Edits to a minibinder against peptidyl-prolyl cis-trans isomerase

The binder covered a stretch of peptidyl-prolyl cis-trans isomerase where exposed strands meet glycine-rich loops, a surface that mixes hydrophobic side chains with charged ones. The 77-residue binder faced it with four strands and a helix. All structures and effects on binding were computed by prediction, and none was measured.

Target sequence: MTVVTTESGLKYEDLTEGSGAEARAGQTVSVHYTGWLTDGQKFDSSKDRNDPFAFVLGGGMVIKGWDEGVQGMKVGGVRRLTIPPQLGYGARGAGGVIPPNATLVFEVELLDV

Starting binder: MMEKVAIIELEIKGKPIVLEIFKEGDQYLIFRKSKGRYSSLEVFENADEVRDFIKFIKELFPDFKLEASEEIKKILQ

Predicted starting complex, target first:
Amino acid sequence: MTVVTTESGLKYEDLTEGSGAEARAGQTVSVHYTGWLTDGQKFDSSKDRNDPFAFVLGGGMVIKGWDEGVQGMKVGGVRRLTIPPQLGYGARGAGGVIPPNATLVFEVELLDV
Amino acid sequence: MMEKVAIIELEIKGKPIVLEIFKEGDQYLIFRKSKGRYSSLEVFENADEVRDFIKFIKELFPDFKLEASEEIKKILQ
């Protein structure tokens, strides 16, 4: 497995390579995900609710680390994203759910494009 | 304190999507509401970003529904 660090500071690692259609900016995509803080605390998971999330990729509906990190995934793939604060919720965090200056770890499974 | 300032309802891939925008200080937080739970999606640092986001949603999903506070209505004018 190879960890890639992009120019923005995003880190990603393909845990499972997908074989289906590739996710590109401008498309609607559907994912399962789990998110953790770096101390291992899980703060959210679509799998726990059996509730896949659909959104417009690259449209600003989600944090920058997702809009960058999901691009290039293929359906069936699982990618781990390590998102520094500037690509997530920054110095302020998110209303007591995400602390200030948090690095976020996500595992994202691309279900459909 | 977080104040709900907008509710957006749209459909993506046949699935209803409910977004709620909360204001906390100068910051705006976008949450997805599903099955009684909130998932944080995005943060904006000013009202201009919120305006641009809502206009973007309207262009992609012209049938979307928007319930907005007076503040949000003014920035969309």
């Amino acid at each position: 497995m190879t960890v890639v660090t992009t120019e923005s500071g995003l880190k990603y690692e393909d845990l499972t390579e997908g074989s289906g259609a590739e996710a590109r900016a401008g498309q609607t995509v559907s994912v399962h995900y789990t998110g953790w803080l770096t101390d291992g605390q899980k703060f959210d998971s679509s799998k726990d609710r059996n509730d896949p999330f659909a959104f417009v990729l690259g449209g600003g509906m989600v944090i920058k680390g997702w809009d960058e990190g999901v691009q290039g995934m293929k359906v069936g793939g699982v990618r781990r994203l390590t998102i520094p604060p500037q690509l997530g919720y920054g110095a302020r965090g998110a209303g007591g759910v995400i602390p200030p200056n948090a690095t976020l770890v996500f595992e994202v499974e691309l279900l459909d494009v | 304190m977080m104040e709900k300032v907008a509710i957006i309802e749209l459909e993506i891939k046949g699935k209803p999507i409910v977004l709620e925008i909360f204001k906390e200080g100068d910051q705006y937080l976008i949450f997805r509401k599903s099955k009684g739970r909130y998932s944080s999606l995005e943060v904006f640092e000013n009202a201009d970003e919120v305006r641009d986001f809502i206009k973007f949603i309207k262009e992609l999903f012209p049938d979307f529904k928007l319930e907005a506070s007076e503040e949000i209505k003014k920035i969309l004018q």

Each mutant was made from the best design so far, called the parent.

I57Y, in the binder's helix, gave a large predicted loss. Ile57 had rested against target Met61. Tyrosine kept that contact, reached target Val56 and hydrogen-bonded to the Gly59 backbone, but binder Arg32 lost its bonds to target Asp51 and Pro52. The larger ring may have fitted only at the expense of these polar contacts.

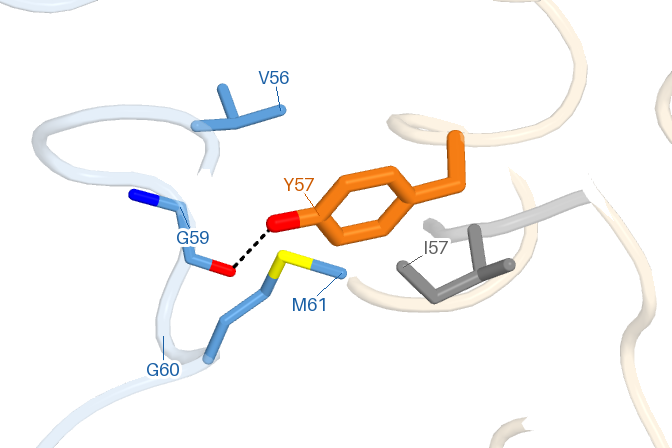
I57Y beside target Val56, Gly59, Gly60 and Met61, with the old side chain gray, the new one orange and target residues blue. Dashes in these pictures mark polar contacts in a single prediction; a bond that most other predictions lack is treated as absent in the text.

M2A+L41V came out far behind in the prediction. Binder Met2 had only grazed target Gly95, whereas Leu41, in the fourth strand, had lain against target Phe53 and Val62 and made backbone hydrogen bonds with Ile63 and Tyr89. Valine touched only Tyr89, and the pose shifted. L41V seemed the likelier cause, although neither edit was tested alone.

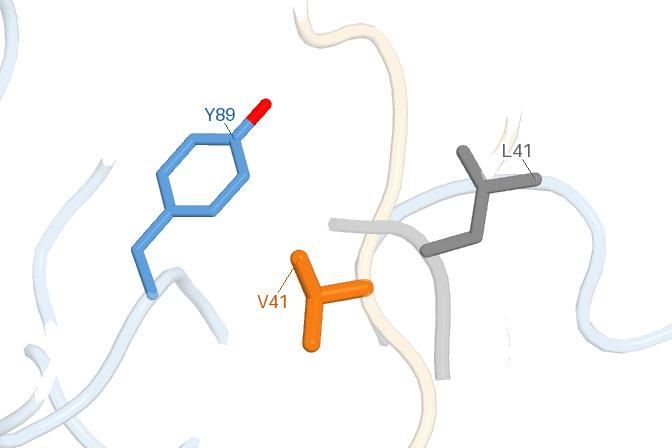
L41V near target Tyr89, with the old binder laid onto the new pose.

I17F+L29V strongly underperformed in silico. In the second strand, Phe17 traded a marginal contact with target Ala54 for fuller ones with Phe53 and Met61, while binder position 29 stayed peripheral. Binder Ile12 lost its hold on target Thr28, Phe55 and Met61, suggesting that the new ring crowded its neighbor.

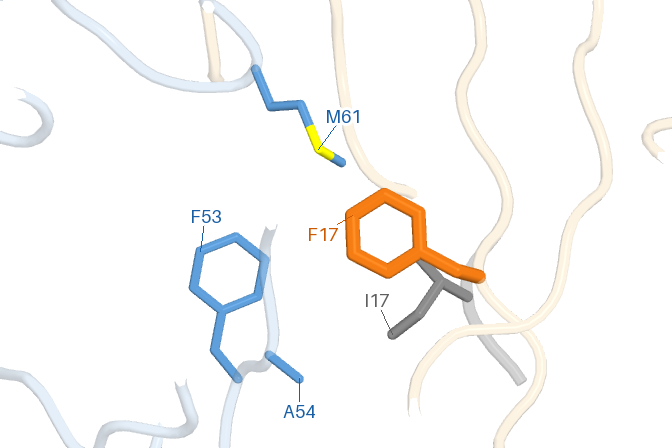
I17F with target Phe53, Ala54 and Met61.

R32P was expected to reduce affinity sharply. From the third strand, Arg32 had formed a salt bridge with target Asp51, bonded to the Pro52 backbone and leaned on Phe53. Proline retained only a faint touch of Phe53. Lacking a backbone amide hydrogen, it may also have disturbed the binder's sheet.

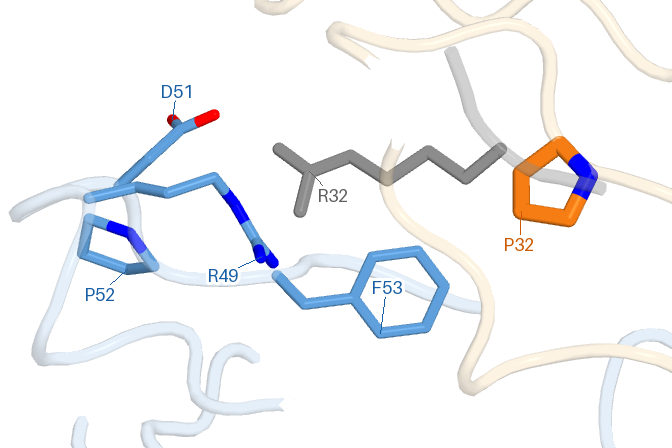
R32P with target Arg49, Asp51, Pro52 and Phe53.

D26E was far inferior by the score. Asp26, in a binder loop, had only brushed target Arg92, and the mutant could not be placed reliably on the target. The contacts did not explain so large an effect from one extra methylene.

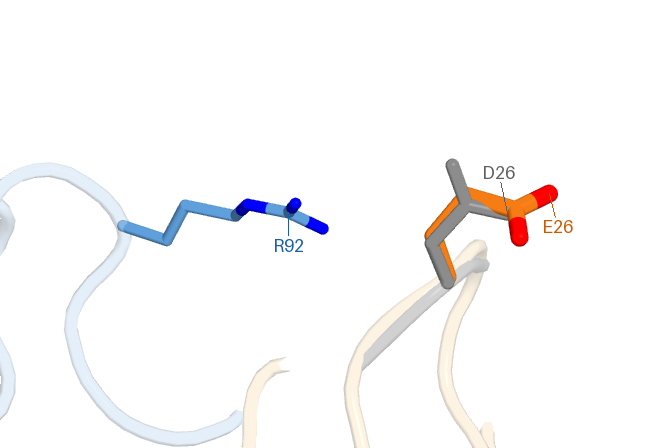
D26E near target Arg92, with the mutant laid onto the parent's pose.

For R32N+R37E, the predicted loss was large. Asn32 stayed against target Phe53 but lacked arginine's bonds to Asp51 and Pro52, and Glu37 gave up the contact with target Arg49. The pose moved, and binder Ser34 and Ser39 lost hydrogen bonds. As with proline, losing the reach and charge of Arg32 was a plausible cause, though R37E may have contributed.

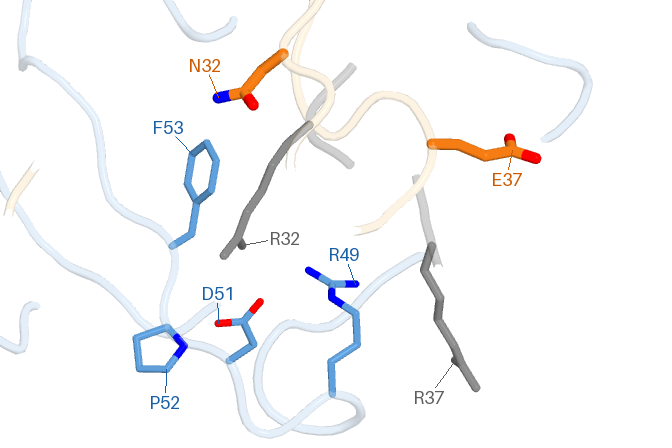
R32N+R37E with target Arg49, Asp51, Pro52 and Phe53.

L10A fell far behind the parent in the prediction. Leu10, in the first strand, had no consistent contact with the target, yet the mutant had no dependable binding pose. The leucine may support the binder's own fold.

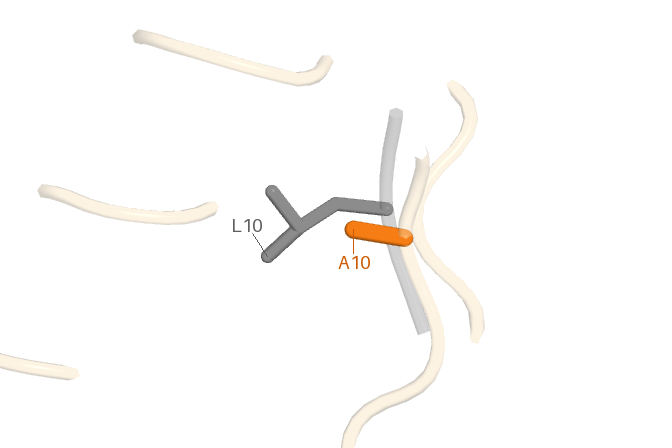
L10A, with no target residue close enough to be drawn.

I57L came out ahead in the prediction and became the parent. Leucine met target Met61 just as isoleucine had, so the contacts did not explain the gain. Taken with the tyrosine mutant, the result suggested that this helix position suits a medium-sized aliphatic side chain and is sensitive to its shape.

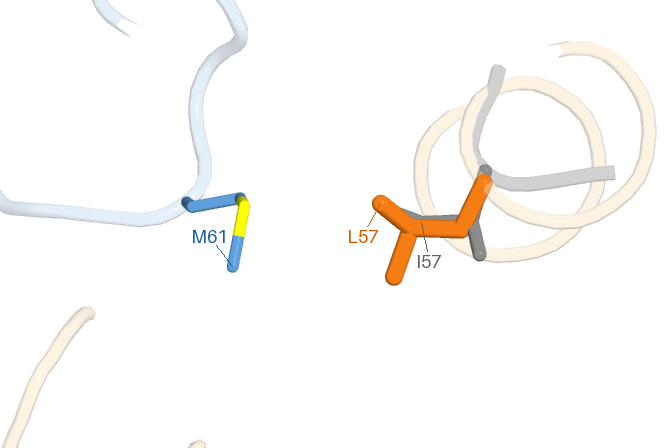
I57L beside target Met61.

L19V underperformed the new parent in silico. Leu19, in the second strand, had just reached target Met61, and the shorter valine did not. That small contact, or packing within the binder, may have accounted for the difference.

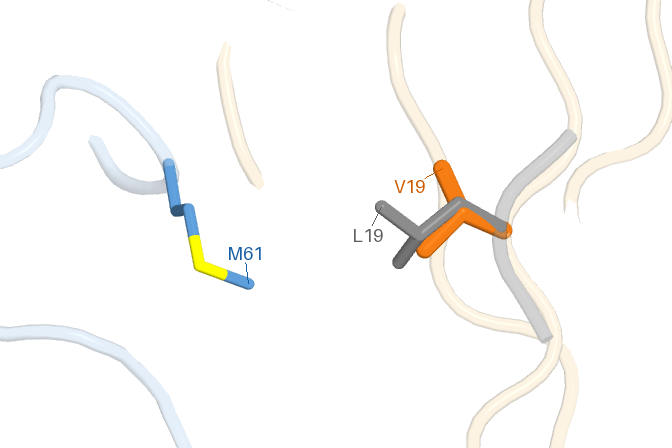
L19V beside target Met61.

S34T was expected to reduce affinity greatly. Ser34, in the third strand, had hydrogen-bonded to target Asp51. Threonine lost that bond despite keeping a hydroxyl, and binder Arg32 and Lys35 lost bonds to the nearby target backbone. The added methyl group probably fitted poorly in this close polar network.

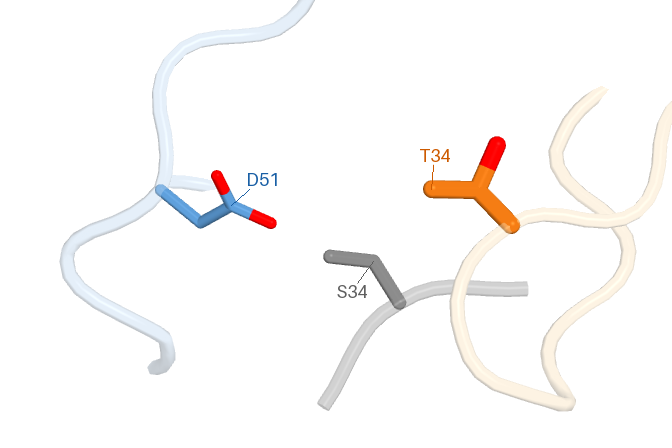
S34T beside target Asp51.

I12V brought a large predicted loss. Ile12, in the first strand, had nestled among target Thr28, Ala54, Phe55 and Met61. Valine no longer reached Phe55 or Met61, and binder Lys13 packed less closely against target Asp112. The hydrophobic patch appeared to need the full length of isoleucine.

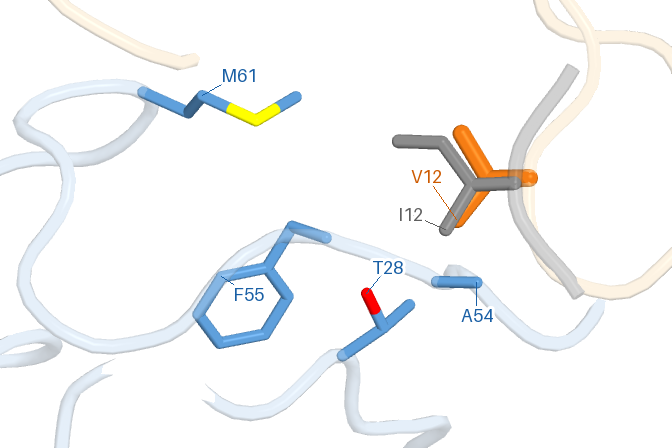
I12V with target Thr28, Ala54, Phe55 and Met61.

R32K+S34E proved much inferior by the score. Lys32 kept the positive charge and the contact with target Phe53, but not the bonds to Asp51 and Pro52. Glu34 placed a negative charge beside target Asp51, and binder Lys35 lost its contacts in the same region. Repulsion and missing hydrogen bonds could both have contributed.

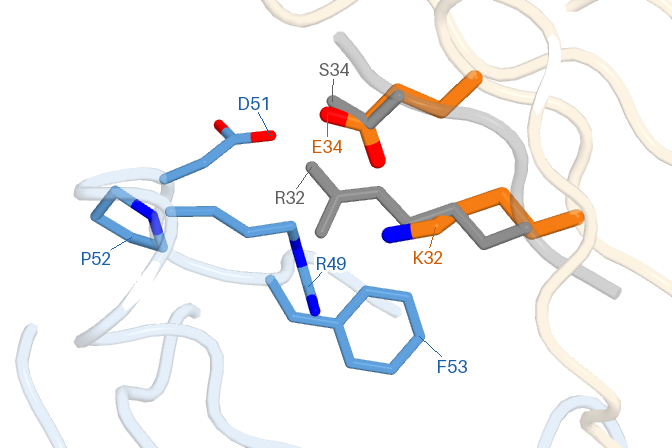
R32K+S34E with target Arg49, Asp51, Pro52 and Phe53.

I30L was expected to enhance affinity and was carried forward alongside I57L. Ile30, in the third strand, had made no lasting contact with the target, whereas leucine reached target Met61. The salt bridge from binder Glu45 to target Arg92 disappeared, but the added hydrophobic contact apparently outweighed it.

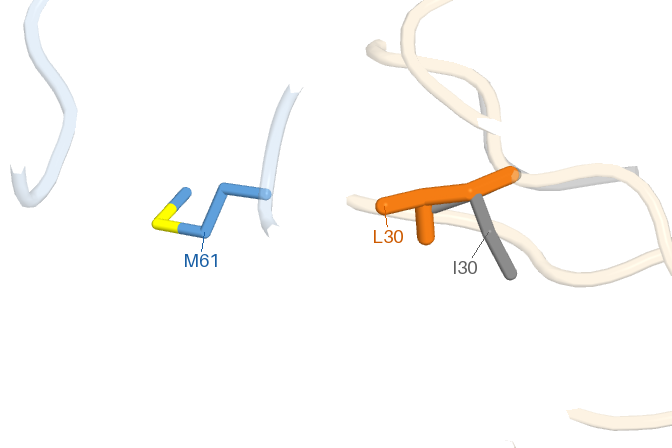
I30L beside target Met61.

S40L+E42R came out about level in the prediction and was not kept. In the fourth strand, Leu40 replaced serine's side-chain hydrogen bond to target Tyr89 with a nonpolar contact while retaining the backbone bond. Arg42 lost glutamate's backbone bond to Tyr89, but bonded to the target's Gly60 backbone and lay along Met61, Val62 and Ile63. The exchanges may have cancelled, or each may have mattered little.

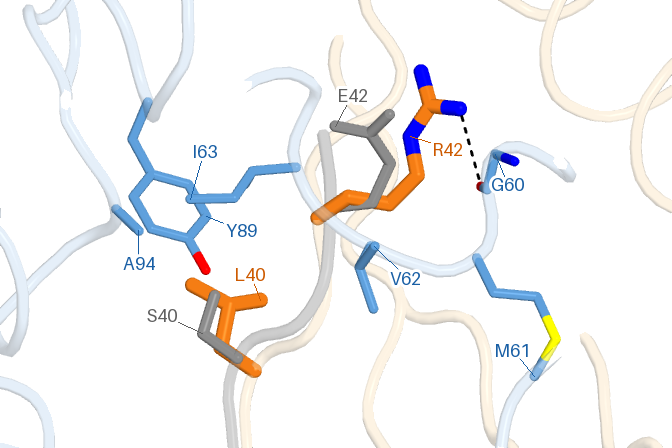
S40L+E42R with target Gly60, Met61, Val62, Ile63, Tyr89 and Ala94.

K15L+V43A outperformed the parent in silico, and both edits were kept. In the second strand, Lys15 had formed a salt bridge with target Asp51 and a hydrogen bond to the Pro52 backbone. Leucine instead sat against Pro52, while binder Ile17 settled onto target Phe53 and Ala54, and binder Lys13 also reached Ala54. Ala43 preserved valine's contact with target Tyr89. Closer hydrophobic packing around the second strand was a reasonable explanation, but neither edit could be credited alone.

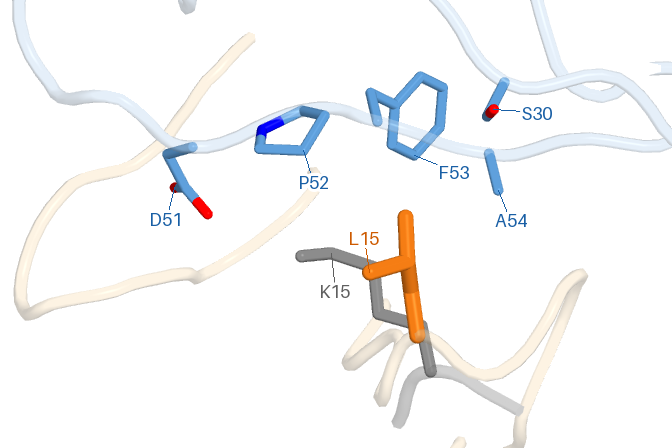
K15L with target Ser30, Asp51, Pro52, Phe53 and Ala54.

With I12S+S34R, the prediction was a large loss. No trustworthy pose emerged, so only the old contacts offered clues. Serine removed the hydrophobic bulk that had met target Phe55 and Met61, and arginine put a long side chain where a small one had bonded to target Asp51. Either could have hurt, given the results of I12V and S34T.

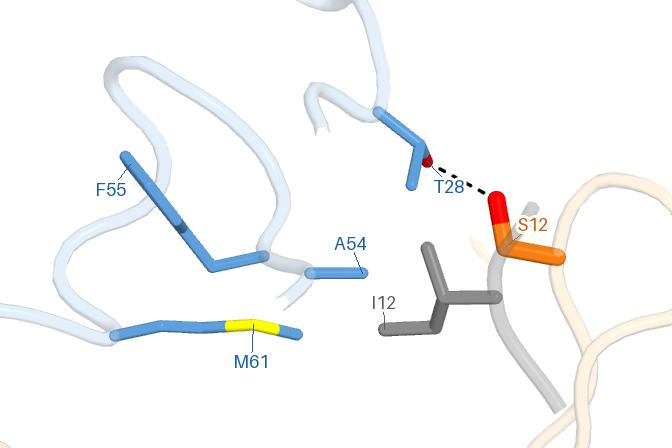
I12S with target Thr28, Ala54, Phe55 and Met61.

The best design overall carried K15L+I30L+V43A+I57L. It was far superior to the starting binder by the score, and its interface was predicted with confidence.

Final binder: MMEKVAIIELEIKGLPIVLEIFKEGDQYLLFRKSKGRYSSLEAFENADEVRDFIKFLKELFPDFKLEASEEIKKILQ

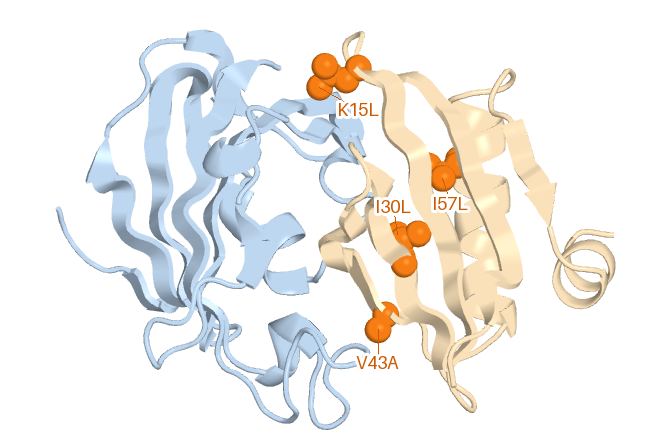
The final complex, with the target pale blue, the binder pale orange and the side chains that differ from the start as orange spheres.

The predictions favored a binder that covers target Phe53, Ala54, Phe55 and Met61 with well-fitted aliphatic side chains: isoleucine at binder position 12 and leucine at 30 and 57. Leucine at 15, beside target Pro52, was favored together with alanine at 43. Binder Ile17 and Leu41 also seemed worth retaining, the latter with its backbone bond to target Ile63, although each was changed only in a pair. Around target Asp51, the preference was for a precise polar arrangement, with arginine at binder position 32 and serine at 34. Positions 40 and 42 tolerated a joint replacement.

The predictions disfavored shortening binder Leu10, Ile12 or Leu19, lengthening Asp26, and every tested replacement of Arg32 or Ser34. Mutants with an aromatic ring at 17 or 57 also fell far behind, gaining contacts locally while losing others at Ile12 or Arg32. Added hydrophobic contact was favored where it left those anchoring residues in place.